Reshaping a minibinder against Helicobacter bilis DNA primase

A tyrosine on a short strand, with a phenylalanine just beyond it, marks this site on DNA primase from Helicobacter bilis, and the starting design is a helical minibinder of 70 residues.

Target sequence: MPTPLTKPLVCYHEKQTNTQGETMIAKERIQEVKDKDLVNVCERLGIELQKNGRNYVAICPFHIENKASFTINTQKNLWYCFGCGEGGDTIKLYMKMKNVNFVKAIDELSILA

Starting binder: DKKEEIKRLLKIAREIYEKNKDDEEVRDEYLALAAIAGDILEDGSEEALEKAIKGLRRFIEKYEKYLNQQ

Folding the sequences together gives this model.
Amino acid sequence: MPTPLTKPLVCYHEKQTNTQGETMIAKERIQEVKDKDLVNVCERLGIELQKNGRNYVAICPFHIENKASFTINTQKNLWYCFGCGEGGDTIKLYMKMKNVNFVKAIDELSILA
Amino acid sequence: DKKEEIKRLLKIAREIYEKNKDDEEVRDEYLALAAIAGDILEDGSEEALEKAIKGLRRFIEKYEKYLNQQ
Repeated sequence: MPTPLTKPLVCYHEKQTNTQGETMIAKERIQEVKDKDLVNVCERLGIELQKNGRNYVAICPFHIENKASFTINTQKNLWYCFGCGEGGDTIKLYMKMKNVNFVKAIDELSILA
Repeated sequence: DKKEEIKRLLKIAREIYEKNKDDEEVRDEYLALAAIAGDILEDGSEEALEKAIKGLRRFIEKYEKYLNQQ
């Protein structure tokens, strides 16, 4: 059997904790997905953003609240919620919103316009 | 001074991050929080400064067991 890297699309190694001996997703591909504009991704995922200076705020989609505590830093393309203390990059946001693993998030974000 | 408190808390949070770079939760929360706290230090309102302090204290309390364990 050839190496998993030569198989159609299902052989990519997940870059998550505790994965051993698996095929790795190329670092360039991971970085390309991380660089997808977080504001755009949030809007595509149905998160209602409100501009707050050069940054954006929203009601956090990951816990119940009635005030906007979810914040996007547009320069570094990172998000943080002051209400629940969660934060991360575009990949983590997508994983949490869609309830998918790292590999699936990369695949789906790669084809998101 | 709230800005000085934020700077102090950021140093502690960074130490936790530096000692635990392989912990995805610590890394993701720290990097995002530090980025937004940095914006608040530059031109944040009094309310934003207080939010940054509370957020940083929460991060430190959540992960304080990593502080000085090595």

The binder's second helix lies across that aromatic pair, the target's Tyr80 and Phe82, while its third helix reaches Phe82. Each round makes swaps in the reference, the best binder so far. All structures and outcomes here come from computer predictions of the interface, not from measurements.

1. Are Asp22→Glu, Asp23→Arg and Leu31→Arg a good idea for binding? Neither good nor bad: predicted binding holds steady, and the reference stays. Loop positions 22 and 23 make no lasting contact, and position 31, on the second helix, only grazes target Leu78 with either side chain.

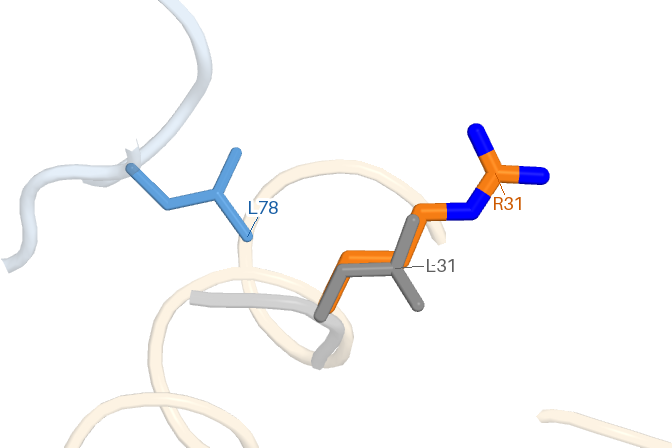
Leu31→Arg beside target Leu78, with the old side chain gray, the new one orange and target residues blue. Dashes in these pictures mark polar contacts in a single prediction; the discussion ignores those that don't recur across predictions.

2. What would you expect Glu24→Ser, Glu29→Arg and Leu31→Arg to do to binding strength? Probably nothing, by the prediction, so none is kept. On the second helix, Arg29 replaces a like-charge encounter with target Glu86 by a salt bridge, and hydrogen-bonds to the target's Gly85 backbone. Positions 24 and 31 gain nothing, while binder Ala35 loses its packing on target Lys76, perhaps offsetting the benefit.

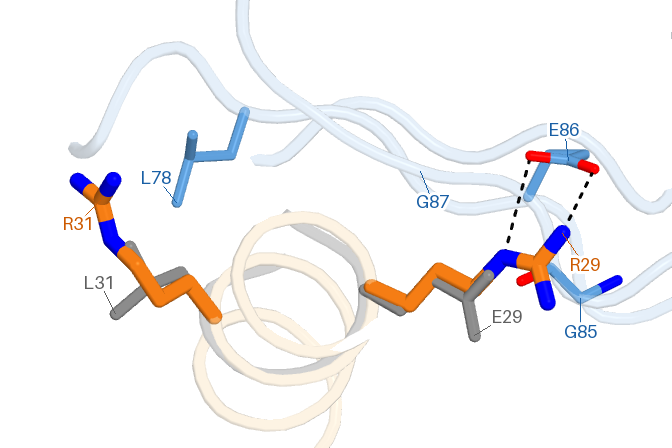
Glu29→Arg and Leu31→Arg with target Leu78, Gly85, Glu86 and Gly87.

3. True or false: Glu29→Leu, Ala35→Ile and Asp43→Gln would boost affinity. False; predicted affinity falls, and the swaps are dropped. Leu29 packs against target Tyr80, Glu86 and Gly87, and loop residue Gln43 hydrogen-bonds to target Arg54. However, position 35 loses its backbone hydrogen bond to target Asn73, and binder Asp28 its salt bridge to target Lys92. Bulky isoleucine may keep the helix from settling.

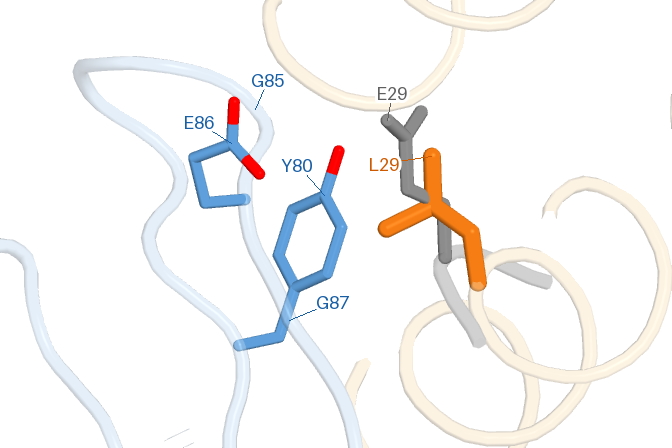
Glu29→Leu with target Tyr80, Gly85, Glu86 and Gly87.

4. After Val26→Ile, Glu29→Arg and Glu50→Arg, does binding go down? No, it is predicted to go up, and this becomes the reference. Arg29 again turns repulsion from target Glu86 into a salt bridge, while positions 26 and 50 stay off the target. The bridge plausibly helps, but it brought no net gain in round 2, so the other swaps may matter too.

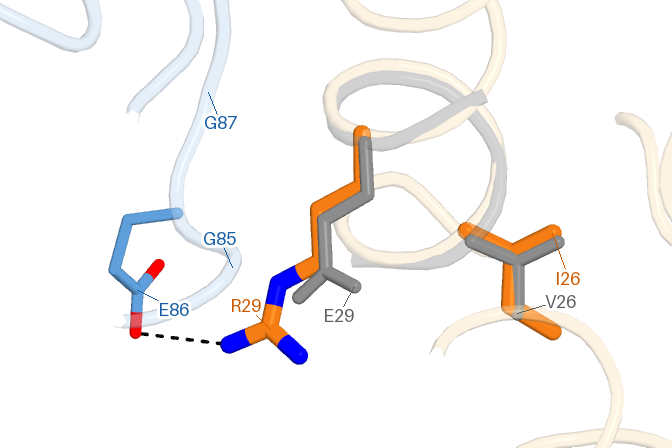
Glu29→Arg and Val26→Ile, with target Gly85, Glu86 and Gly87.

5. How would Ala32→Gly and Gly55→Ala change engagement with the target? They strengthen it in the model, and both carry forward. Ala32 presses on target Tyr80 and Gly87, whereas glycine only brushes that surface. On the third helix, Ala55 adds a methyl that packs against target Tyr80 and Phe82. Binder Ala35 now reaches target Leu78, although binder Ile36 leaves Tyr80. The helices may be seating more snugly.

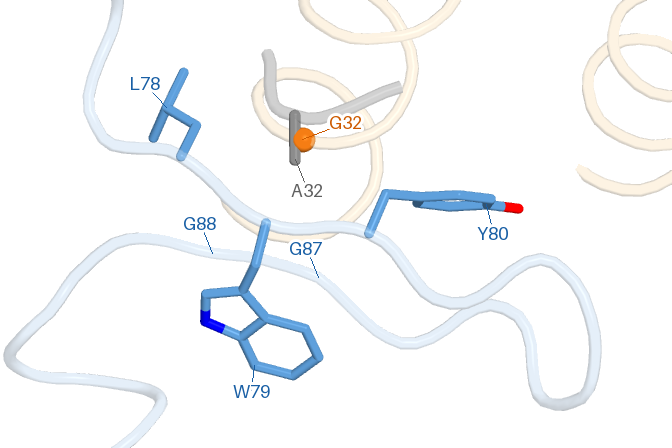
Ala32→Gly with target Leu78, Trp79, Tyr80, Gly87 and Gly88.

6. Good idea or bad: Glu24→Asp, Arg29→Gln and Leu33→Glu? Bad; predicted binding drops sharply, with no reliable placement of the binder, and the reference stands. There, Glu24 pairs with target Lys92, Arg29 pairs with target Glu86, and Leu33 rests on target Tyr80. The swaps shorten one charged side chain, neutralize another and put an acid against an aromatic face; any could contribute.

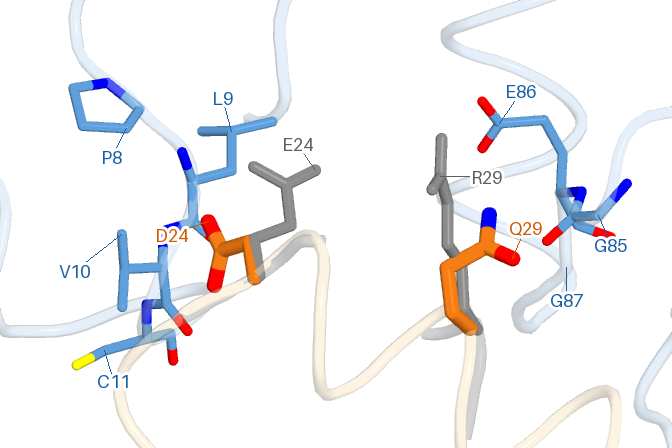
Arg29→Gln and Glu24→Asp laid onto the reference pose, with target Pro8 to Cys11 and Gly85 to Gly87.

7. What might Arg27→Phe, Ile36→Ser and Ala55→Tyr do to binding strength? They are predicted to weaken it greatly, leaving the pose uncertain, and are discarded. In the reference, Arg27 lies against target Tyr12, and Ile36 against target Thr71, Asn73 and Phe82. Serine probably leaves a hollow, while tyrosine may overfill the space Ala55 occupies beside the aromatic pair.

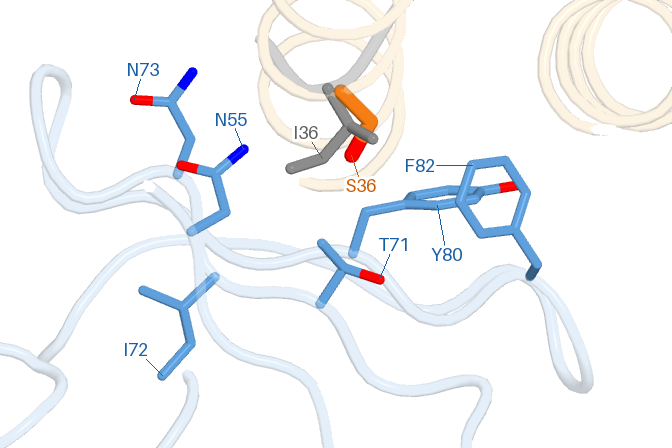
Ile36→Ser laid onto the reference pose, with target Thr71, Asn73, Tyr80 and Phe82.

8. True or false: Gly32→Glu, Glu42→Thr and Arg58→Gln would raise affinity. False; computed affinity plunges, no dependable pose emerges, and nothing is kept. Glutamate likely crowds the close approach at position 32. Threonine cannot reproduce Glu42's salt bridge with target Arg54, and glutamine may be too short for the hydrogen bonds that Arg58, on the third helix, makes to target Tyr80 and the backbone of Phe82 and Gly83.

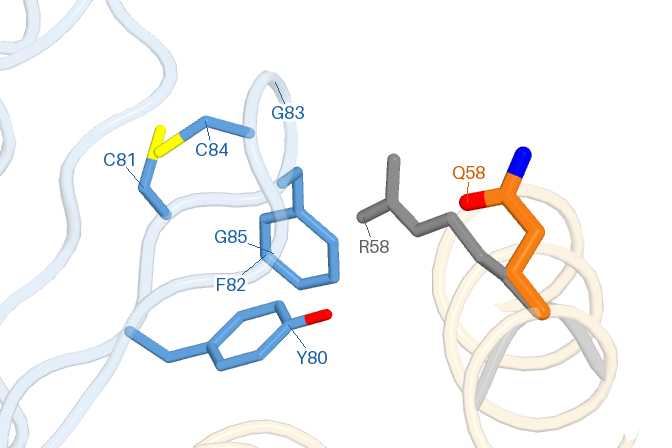
Arg58→Gln laid onto the reference pose, with target Tyr80 to Gly85.

9. Does binding go down after Glu24→Leu and Asp28→Glu? Yes, steeply in the prediction, so the reference remains. Leu24 trades a salt bridge with target Lys92 for packing on target Tyr12. Glu28 keeps its own bridge to Lys92 but loses Asp28's packing and backbone-to-backbone hydrogen bond with target Gly88. The extra methylene may push the two backbones apart.

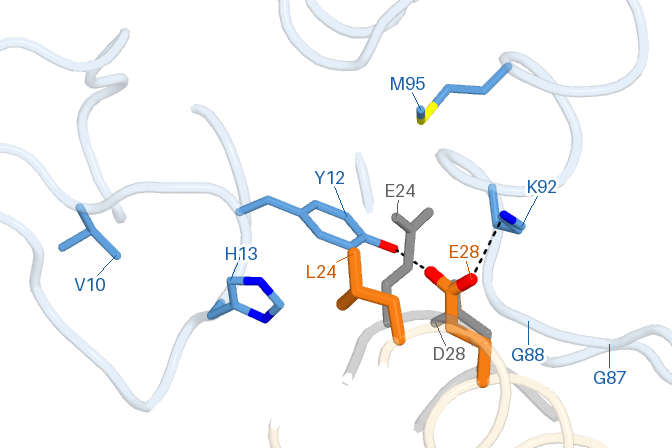
Asp28→Glu and Glu24→Leu with target Tyr12, Gly88 and Lys92.

10. How would Gly32→Ala, Leu33→Ile and Lys51→Glu alter engagement? They weaken modelled engagement severely and are set aside. Ala32 regains its packing on target Tyr80 and Gly87, Ile33 still meets Tyr80, and position 51, on the third helix, still meets target Phe82. These contacts do not explain so large a loss.

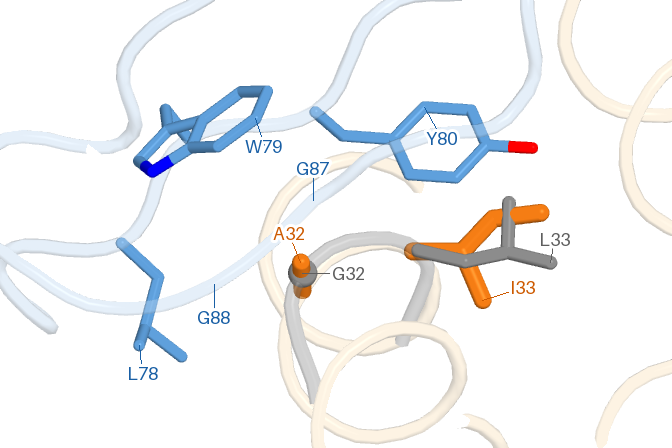
Gly32→Ala and Leu33→Ile with target Leu78 to Tyr80, Gly87 and Gly88.

11. Are Glu24→Ser, Ile36→Val and Glu47→Lys a good idea? Yes; predicted affinity rises, giving a new reference. Valine, one carbon smaller, keeps target Thr71 and Phe82 and exchanges target Asn73 for Tyr80, suggesting a better fit to the aromatic pair. Position 47 stays off the target. Ser24 gives up the salt bridge to target Lys92, so that bridge looks dispensable, which points toward Glu28 in round 9.

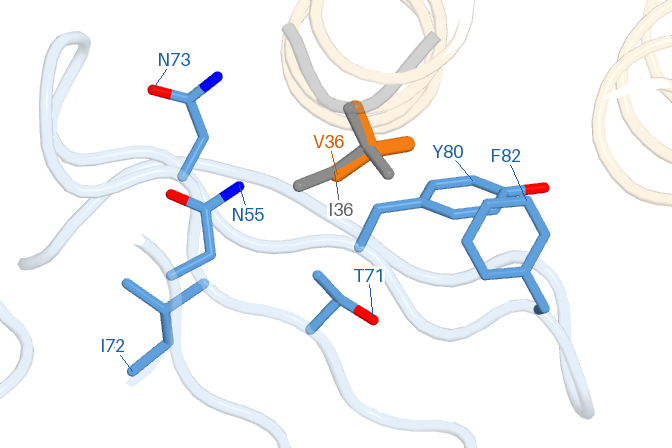
Ile36→Val with target Thr71, Asn73, Tyr80 and Phe82.

12. What would you expect from Asp22→Asn and Ala55→Gln? Weaker binding, as computed, so neither is kept. Position 22 remains out of contact. Gln55 hydrogen-bonds to target Tyr80 and the Phe82 backbone, but binder Arg58 loses its bonds to both and to target Gly83. Glutamine seems to displace a more useful partner.

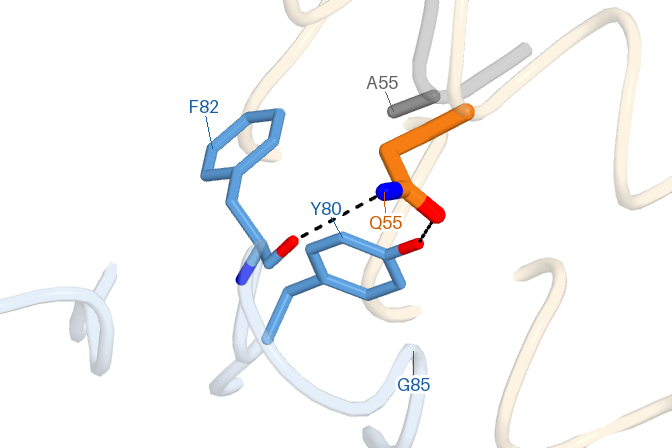
Ala55→Gln with target Tyr80, Phe82 and Gly85.

13. True or false: Asp23→Arg, Leu31→Arg and Lys62→Arg would boost affinity. False; predicted affinity stays level, and the reference is unchanged. Positions 23 and 62 have no stable target contact. Arg31 packs on target Leu78 as leucine does, presumably through its hydrocarbon stem.

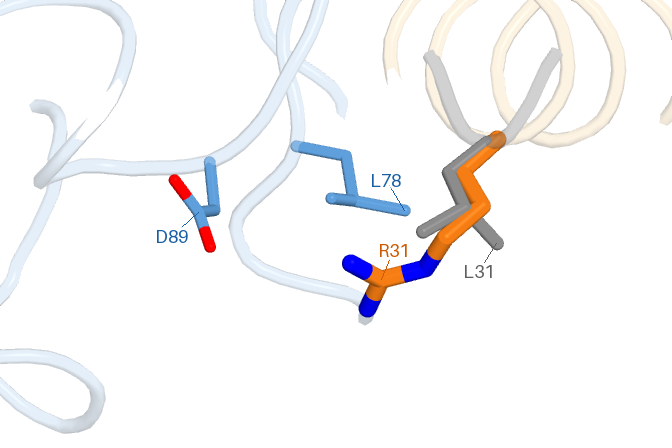
Leu31→Arg with target Leu78 and Asp89.

14. After Gly32→Val and Val36→Asn, does binding go down? Yes, predicted binding falls far, the model cannot place the binder confidently, and both are dropped. Branched valine probably cannot fit where Gly32 skims target Tyr80 and Gly88. Asparagine puts a polar amide where Val36 makes nonpolar contact with the target's aromatic pair.

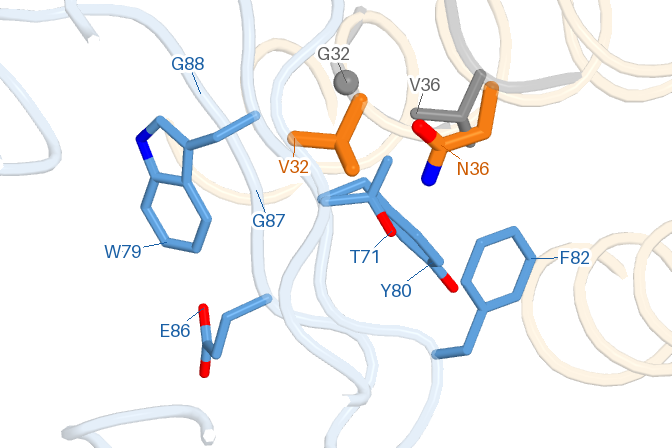
Val36→Asn and Gly32→Val laid onto the reference pose, with target Thr71, Tyr80, Phe82 and Gly88.

15. How would Asp22→Glu, Leu31→Arg and Gly38→Glu affect engagement? They leave it about the same in the model, and are not kept. Position 22 still touches nothing, but Arg31 forms a salt bridge with target Asp89, and Glu38, on the second helix, forms one with target Lys76. Such peripheral pairs may barely repay the cost of shedding water.

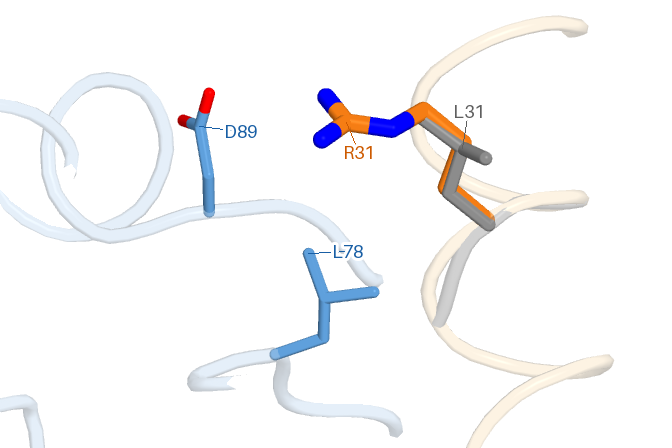
Leu31→Arg with target Leu78 and Asp89.

16. Good idea or bad: Leu31→Lys, Ala35→Glu and Asp39→Ala? Bad; predicted binding drops heavily, without a trustworthy pose, and the reference holds. Alanine cannot make Asp39's salt bridge to target Arg54 or its hydrogen bonds to target Asn55 and Asn73. Glutamate may crowd Ala35's niche among target Asn73, Lys76 and Leu78. Lys31 is less suspect, since arginine is tolerated there.

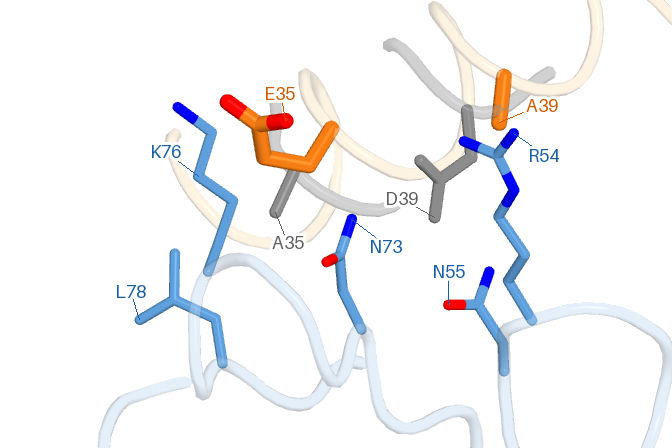
Ala35→Glu and Asp39→Ala with target Arg54, Asn55, Asn73, Lys76 and Leu78.

17. What should Arg29→Glu, Ala35→Ser and Arg58→Met do to binding strength? The prediction is that they weaken it, so all are discarded. Small Ser35 preserves alanine's contacts. Glu29, however, forfeits the bridge to target Glu86, and Met58 loses all of arginine's hydrogen bonds, making these the likelier causes. Binder Asp28 also loses its backbone bond to target Gly88.

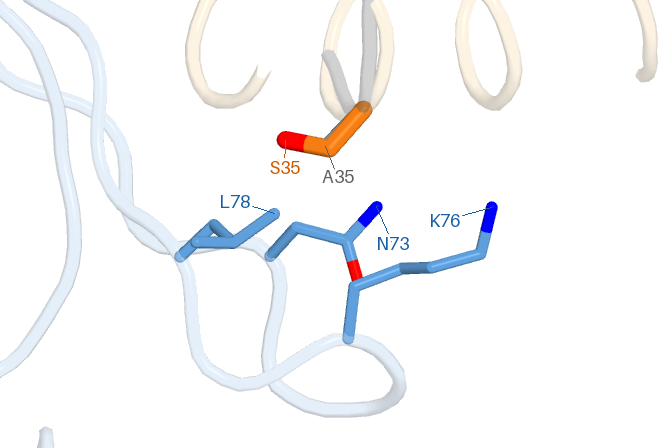
Ala35→Ser with target Asn73, Lys76 and Leu78.

18. True or false: Arg29→Ala, Leu31→Arg and Asp39→Ile would raise affinity. False; computed affinity goes down, and the reference stays. Ala29 cannot pair with target Glu86, and Arg31 sits near the like charge of target Lys34. Ile39 packs on target Asn55 and Asn73 but loses the hydrogen bonds and the bridge to target Arg54, while binder Arg58 loses some of its bonds too. Packing seems a poor substitute for these polar links.

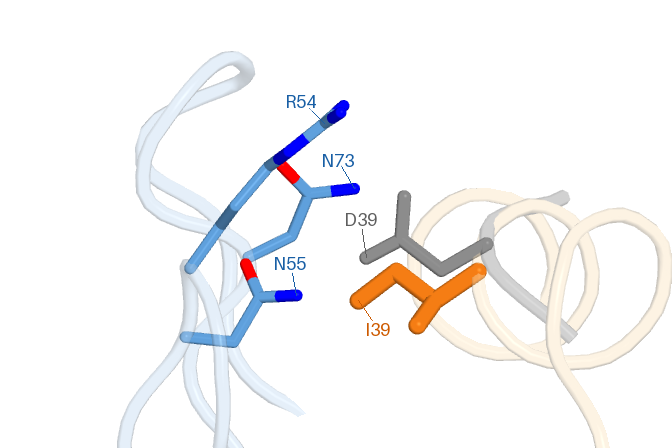
Asp39→Ile with target Arg54, Asn55 and Asn73.

The best design is the round 11 reference, which combines the swaps of rounds 4, 5 and 11. It has a confidently modelled interface and is predicted to bind far better than the start.

Final binder: DKKEEIKRLLKIAREIYEKNKDDSEIRDRYLGLAAVAGDILEDGSEKALRKAIKALRRFIEKYEKYLNQQ

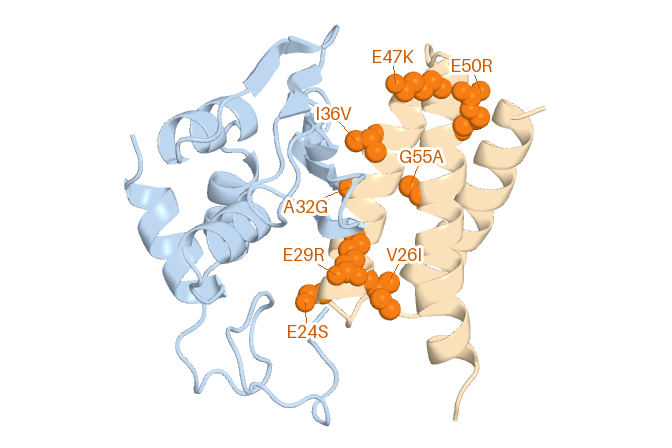
The final complex, with the target pale blue, the binder pale orange and side chains that differ from the start as orange spheres.

The predictions favor a close, nonpolar fit around target Tyr80 and Phe82: binder Leu33, Val36 and Ala55, with glycine at 32 and a small residue at 35 beside target Asn73. Around this core they favor specific polar partners: binder Asp28 for target Gly88 and Lys92, Arg29 for Glu86, Asp39 for Arg54, Asn55 and Asn73, Glu42 for Arg54, and Arg58 for Tyr80 and the backbone of Phe82 and Gly83. Binder positions 22, 23 and 31 look tolerant. Because swaps come in groups, these preferences are inferences, but the predictions weigh against bulk at 32, 35 or 55, polar side chains at 33 or 36, a longer acid at 28, and stripping the charge from 29, 39 or 58.